The binder covers a helical face of bacterial small ribosomal subunit protein bS20, where small and aliphatic side chains mix with serines, threonines and basic residues. All structures and binding effects described here are model predictions, not experimental findings.

Target sequence: MANHKSAIKRAKQSEARRMRNRMRKSRMKTAIRKLEEAIRNNAVDEAVERLREATSIIAKTASKGTIHRNTASRKISRLTRKVNGLKAAQSA

Starting binder, 64 residues: PDYSWIYDRHLQVARVISPGASEKDLQKAAMSEAAKVLGIDVDVDDFDGMTTDEIDRFVRELLQ

The two are predicted to dock like this:
């Protein structure tokens, strides 16, 4: 037999989890956007710093269950290759 | 869950950021960043007395 107080508690916990997931996704999207802007602007030193920051945020997002690890790993690997390519172009 | 992938990605990033660093320094940086993400306490200076193979084995055992 379902209990009104138990149902309300579960609903509030589910809502809190959804809110935390949205906040984590927003932080991740912002970090990625700033990194990609630095890459487009050929700002190599900024891109390096932004890559460090974005990697930490993406990995944290996955470790909390907000996104799948395969998604996070692919995002980090792709961004890392972009920054490596930017550095290689600077040396050419 | 297996969290080794977090160390692996931070190692990939470290290689791009610090291409002239020793393998051990890259491993220390990668483990330090992975530890922050996972909320675990690891003293990466303990790696100074280990070979790079020993470090890799230790990290994978810890994060599995």
């Amino acid at each position: 037999m379902a209990n009104h107080k138990s149902a309300i508690k579960r609903a509030k916990q589910s809502e809190a989890r959804r809110m935390r997931n949205r906040m984590r996704k927003s932080r991740m999207k912002t970090a990625i956007r700033k990194l990609e802007e630095a890459i487009r602007n050929n700002a190599v030193d900024e891109a390096v710093e932004r890559l460090r920051e974005a990697t930490s945020i993406i990995a944290k997002t996955a470790s909390k269950g907000t996104i799948h690890r395969n998604t996070a790993s692919r995002k980090i690997s792709r961004l890392t290759r972009k920054v490596n390519g930017l550095k290689a172009a600077q040396s050419a | 869950p297996d969290y080794s992938w977090i160390y692996d990605r931070h190692l990939q990033v470290a290689r791009v950021i610090s291409p002239g660093a020793s393998e051990k320094d890259l491993q220390k940086a990668a483990m330090s960043e992975a530890a922050k993400v996972l909320g675990i306490d690891v003293d990466v200076d303990d790696f100074d007395g280990m070979t790079t193979d020993e470090i890799d084995r230790f990290v994978r055992e810890l994060l599995q």

The binder's first helix lies across the target from Ala62 and Arg69 to Val48 and Lys87, while its second helix meets target Ser56, Ala59 and Lys60. Each step modifies the template, meaning the best design so far.

## Step 1: W5D and I17W

In terms of predicted binding, W5D with I17W makes the binder far inferior to the template. In the first helix, Trp5 rests against target Ala59, Ala62, Arg69, Ala72 and Ser73, and Ile17 against Val48 and Arg52. The variant cannot be placed reliably. Losing the broad ring or crowding position 17 could each be responsible.

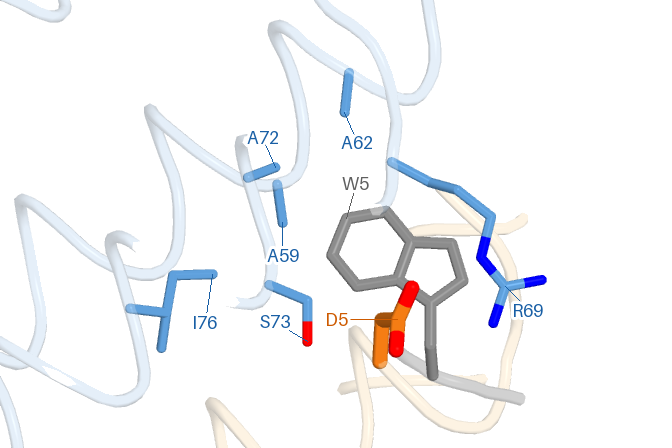
W5D laid onto the earlier pose near Ala62, Arg69 and Ala72, with the old side chain gray, the new one orange and target residues blue. In every panel, a dashed line is a polar contact in that particular model; the text counts only contacts that most of the models share.

## Step 2: I6R

Calculations indicate that I6R strongly disfavors complex formation. Ile6, in the first helix, meets target Ala59, and with arginine no dependable binding mode emerges. A long, charged side chain probably suits this small nonpolar contact poorly.

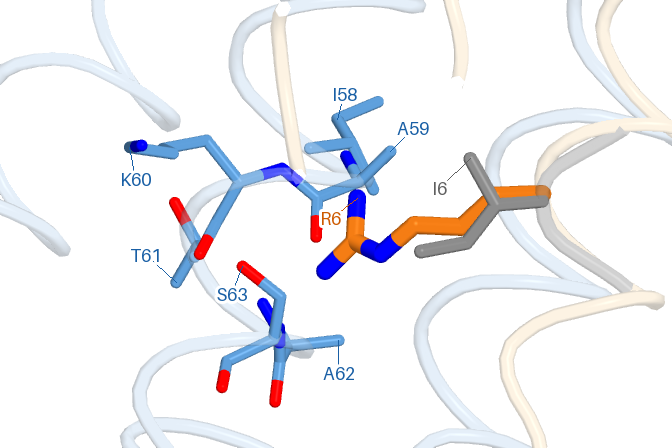
I6R laid onto the earlier pose, near target Ala59, Lys60 and Ala62.

## Step 3: D46L

D46L appears beneficial to predicted binding and enters the template. Position 46 lies in the third helix, and neither aspartate nor leucine keeps a steady hold on the target there, so contacts do not explain the gain.

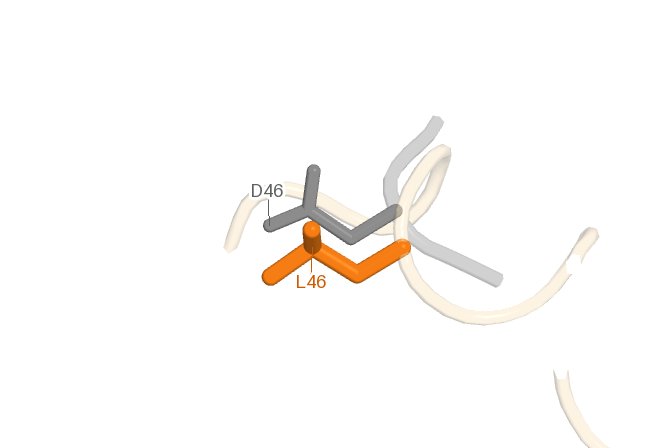
D46L, with no target residue close enough to be drawn.

## Step 4: W5Y

The model's read on W5Y is a probable loss in affinity. Tyr5 keeps target Ala59, Ala62 and Arg69 and adds a hydrogen bond to the Arg69 backbone, but gives up Ala72 and Ser73. Binder Arg9 and Gln12 lose their hydrogen bonds to Ser73 and Ser77, and new contacts elsewhere, including a bond from binder His10 to Ser56, do not compensate. The larger tryptophan ring seems to fit this patch better.

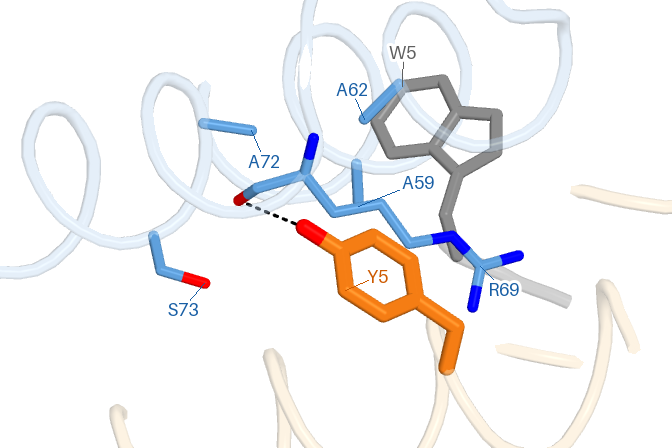
W5Y with the old binder laid onto the new pose, near target Ala62, Arg69 and Ala72.

## Step 5: V13Q

The binder with V13Q is predicted to be a much weaker hit than the template. Val13 sits in the first helix against target Leu51, Thr55 and Thr80, whereas the glutamine variant has no trustworthy placement. A longer, polar side chain likely fits badly in this snug, largely nonpolar site.

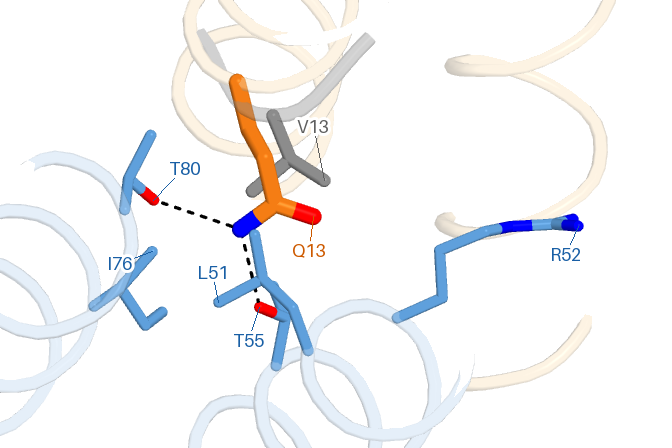
V13Q among target Leu51, Thr55 and Thr80.

## Step 6: W5S and R9L

Together, W5S and R9L presumably leave the binder far inferior in modelled binding. Serine removes the Trp5 ring, and leucine cannot make the hydrogen bond to target Ser73 that Arg9 forms while lying along Ile76. The complex becomes uncertain, and the two effects cannot be separated.

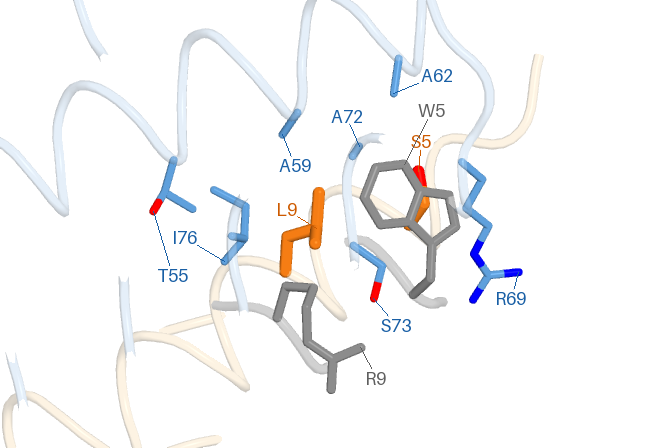
W5S and R9L near target Ala62, Arg69, Ser73 and Ile76.

## Step 7: V13I and L38G

Calculations indicate that V13I with L38G weighs heavily against complex formation, leaving no credible arrangement. Isoleucine adds a carbon where Val13 meets target Leu51, Thr55 and Thr80, which may crowd the site. Leu38 only grazes target Ser63, but glycine could destabilize the binder's second helix, so either substitution may be the cause.

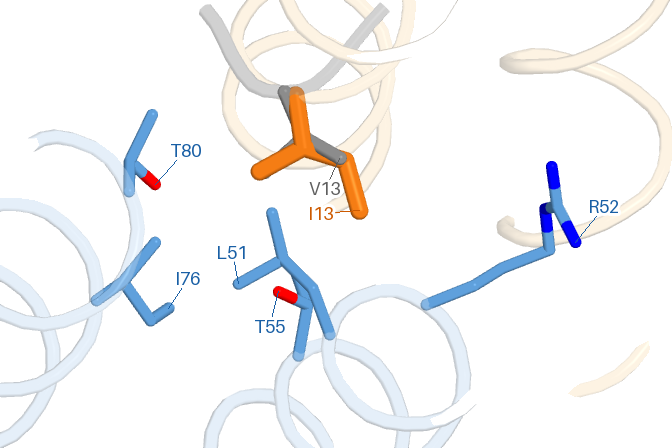
V13I near target Leu51, Thr55 and Thr80.

## Step 8: Y3H, R9V and I17V

The combination of Y3H, R9V and I17V appears detrimental to predicted binding. His3, in the opening loop, loses the contact Tyr3 makes with target Ser63. Val9 keeps Ile76 but loses Ser73, and Val17 keeps Val48 but loses Arg52. Binder Trp5, Ile6 and Gln12 also shed contacts. The smaller side chains seem to thin the interface collectively.

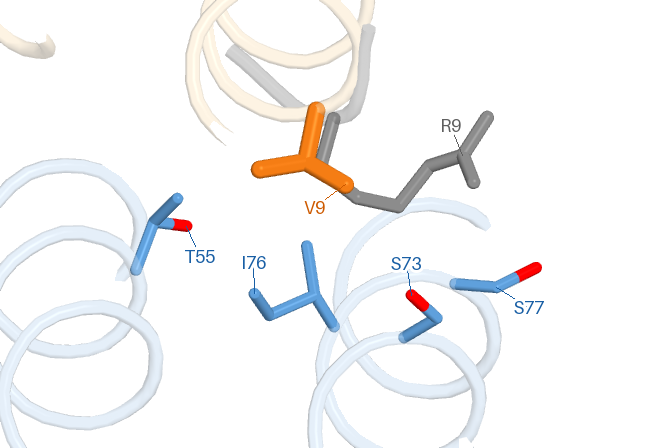
R9V near target Ser73 and Ile76.

## Step 9: I6E and V37I

For I6E with V37I, the computed verdict is probably a large loss in affinity. Glutamate puts a charge where Ile6 meets target Ala59. Isoleucine enlarges Val37, which nestles against Ser56, Ala59 and Lys60 from the second helix and bonds to Lys60 through its backbone. The variant finds no reliable position. Step 2 makes the charge a plausible cause, but V37I is not tested alone.

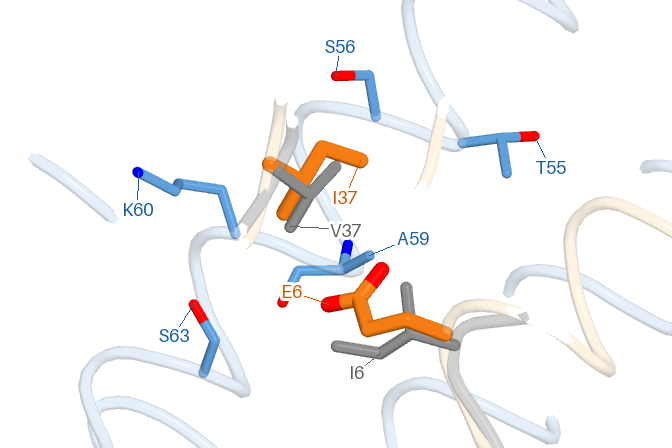
I6E and V37I laid onto the earlier pose, near target Ser56, Ala59 and Lys60.

## Step 10: G39D and D45S

The binder with G39D and D45S is predicted to be a stronger hit, and both substitutions join D46L in the template. Gly39, in a loop, has no lasting target contact, while Asp39 forms a salt bridge with target Lys60. Position 45, in the third helix, has no steady contact before or after. The charge pair is the likely explanation, though it is not isolated.

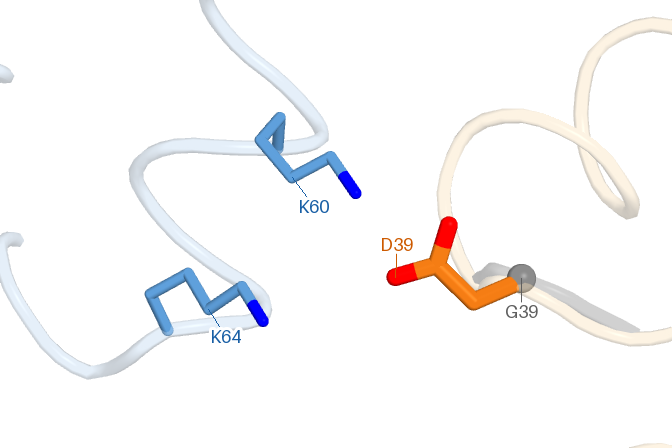
G39D near target Lys60 and Lys64.

## Step 11: W5E and R9S

As far as predicted binding goes, W5E with R9S makes the binder far inferior to the template. Glutamate replaces the ring lying over target Ala62 and Ala72, and serine is probably too short to cover Ser73 and Ile76 as Arg9 does. No convincing complex results, and the proximity of target Arg69 does not appear to rescue an acid at position 5.

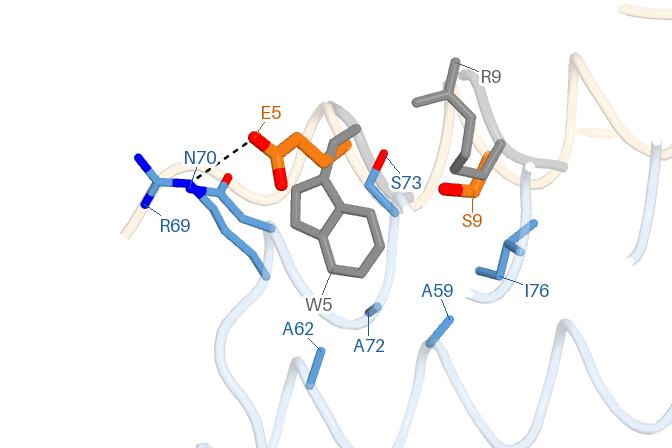
W5E and R9S near target Arg69, Ala72, Ser73 and Ile76.

## Step 12: Q12E

Calculations indicate that Q12E is roughly neutral toward complex formation, and the template keeps glutamine. Gln12, in the first helix, hydrogen-bonds to target Ser77 and leans on Ser77 and Thr80, while Glu12 only brushes them. These contacts apparently contribute little.

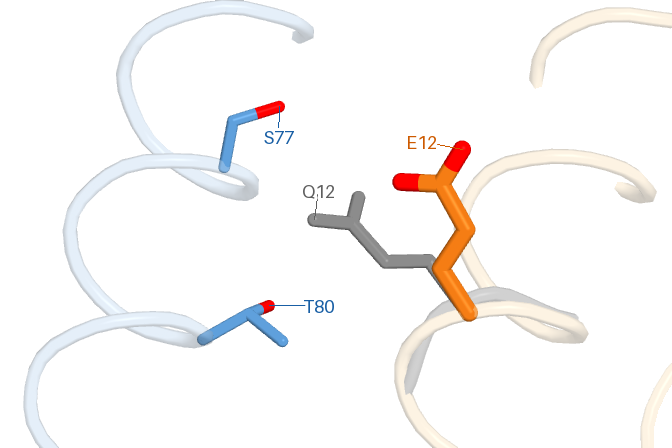
Q12E beside target Ser77 and Thr80.

## Step 13: Q12E, V13S and I17Q

Combining Q12E, V13S and I17Q appears highly detrimental to predicted binding, and the binder's placement is unresolved. Since Q12E alone changes little, suspicion falls on the other two. They put polar groups where Val13 and Ile17 cover target Leu51 and Val48.

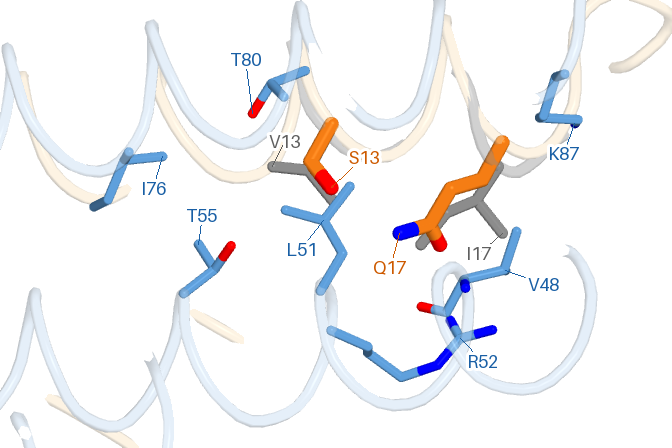
V13S and I17Q laid onto the earlier pose, near target Val48, Leu51 and Thr55.

## Step 14: R9H, H10F and L62Y

The model's read on R9H, H10F and L62Y is a probable gain in affinity, and all three enter the template. His9 preserves arginine's hydrogen bond to target Ser73 and its contact with Ile76, with less positive charge near a basic surface. In the template, His10 touches target Thr55 and hydrogen-bonds to Ser56; Phe10 drops that bond and lays its ring against both. Position 62, in the fourth helix, has no steady contact either way.

Binder Glu33 also gains a salt bridge with target Arg52, while Trp5 loses Ala59 and Ser73 and Gln12 loses its bond to Ser77. No single substitution can be credited.

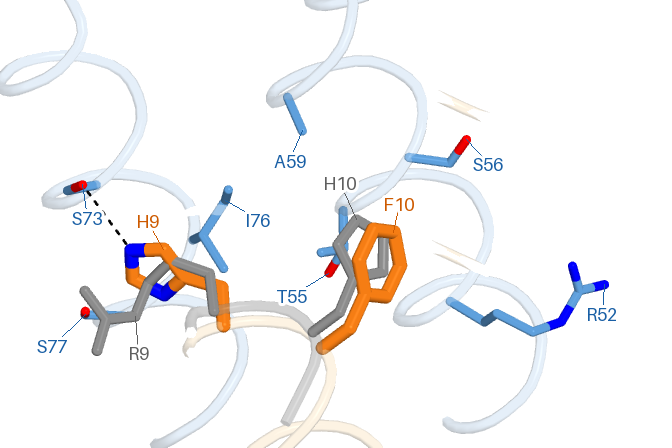
R9H and H10F near target Thr55, Ser56, Ser73 and Ile76.

## Step 15: D2N, E33A and K36R

The binder with D2N, E33A and K36R is predicted to be a comparable hit, and the template stays unchanged. In the second helix, Ala33 gives up the salt bridge to target Arg52. Positions 2 and 36 only skim target Arg69 and Lys60, respectively, before and after. The bridge seems dispensable, unless the other substitutions offset its loss.

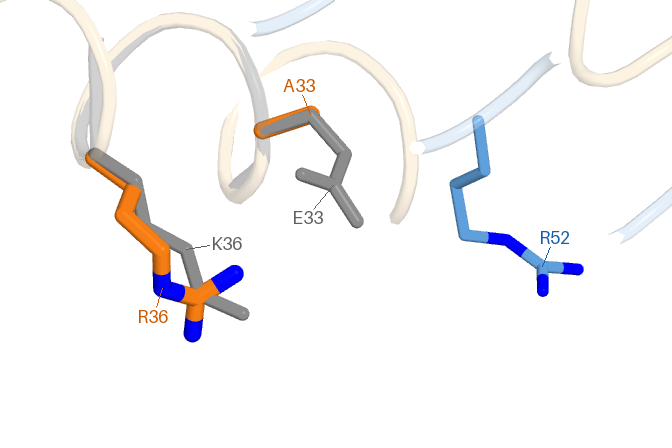
E33A and K36R, shown with target Arg52.

## Step 16: F10A

In terms of predicted binding, F10A makes the binder inferior to the template. Ala10 no longer reaches target Thr55 and Ser56. Binder Glu33 trades Arg52 for a hydrogen bond to Ser56, and binder Val37 loses its Ser56 contact. The ring likely fills useful space here, although this step does not compare phenylalanine with the original histidine.

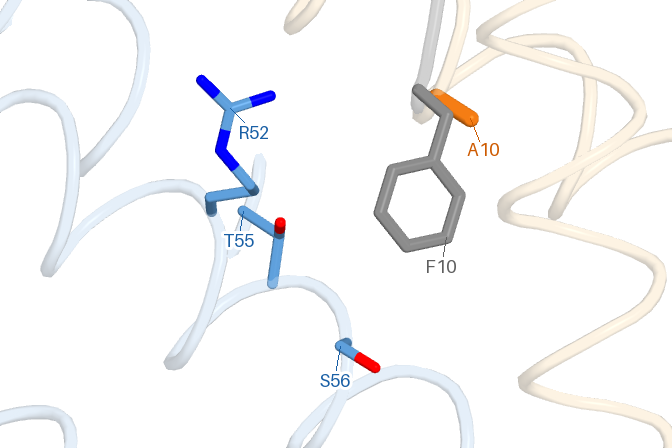
F10A near target Arg52, Thr55 and Ser56.

## What the target wants

The best design is the template from step 14, carrying R9H, H10F, G39D, D45S, D46L and L62Y. It is predicted to bind far better than the starting binder, with a confidently modelled interface.

Final sequence: PDYSWIYDHFLQVARVISPGASEKDLQKAAMSEAAKVLDIDVDVSLFDGMTTDEIDRFVREYLQ

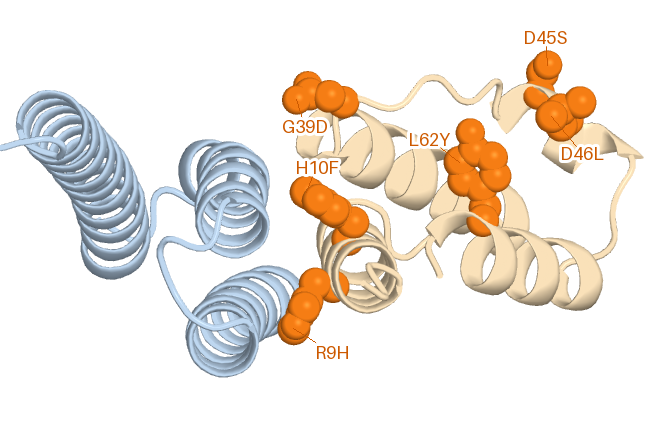
The final complex, with the target pale blue, the binder pale orange and side chains that differ from the start as orange spheres.

The predictions favor a largely nonpolar face on the binder's first helix: tryptophan at 5 over target Ala62, Arg69 and Ala72, isoleucine at 6 on Ala59, a ring at 10 over Thr55 and Ser56, and valine at 13 against Leu51 and Thr55. Position 9 seems to need both a hydrogen bond to target Ser73 and contact with Ile76, which histidine and arginine each supply.

Binder Val16, Ile17 and Val37 complete the nonpolar contact, though none is varied alone. At the edge, the favored design pairs an acid at 39 with target Lys60, while binder Gln12 and Glu33 look more negotiable. The predictions argue against shrinking the rings at 5 and 10, placing charge at 6, or making 13 polar.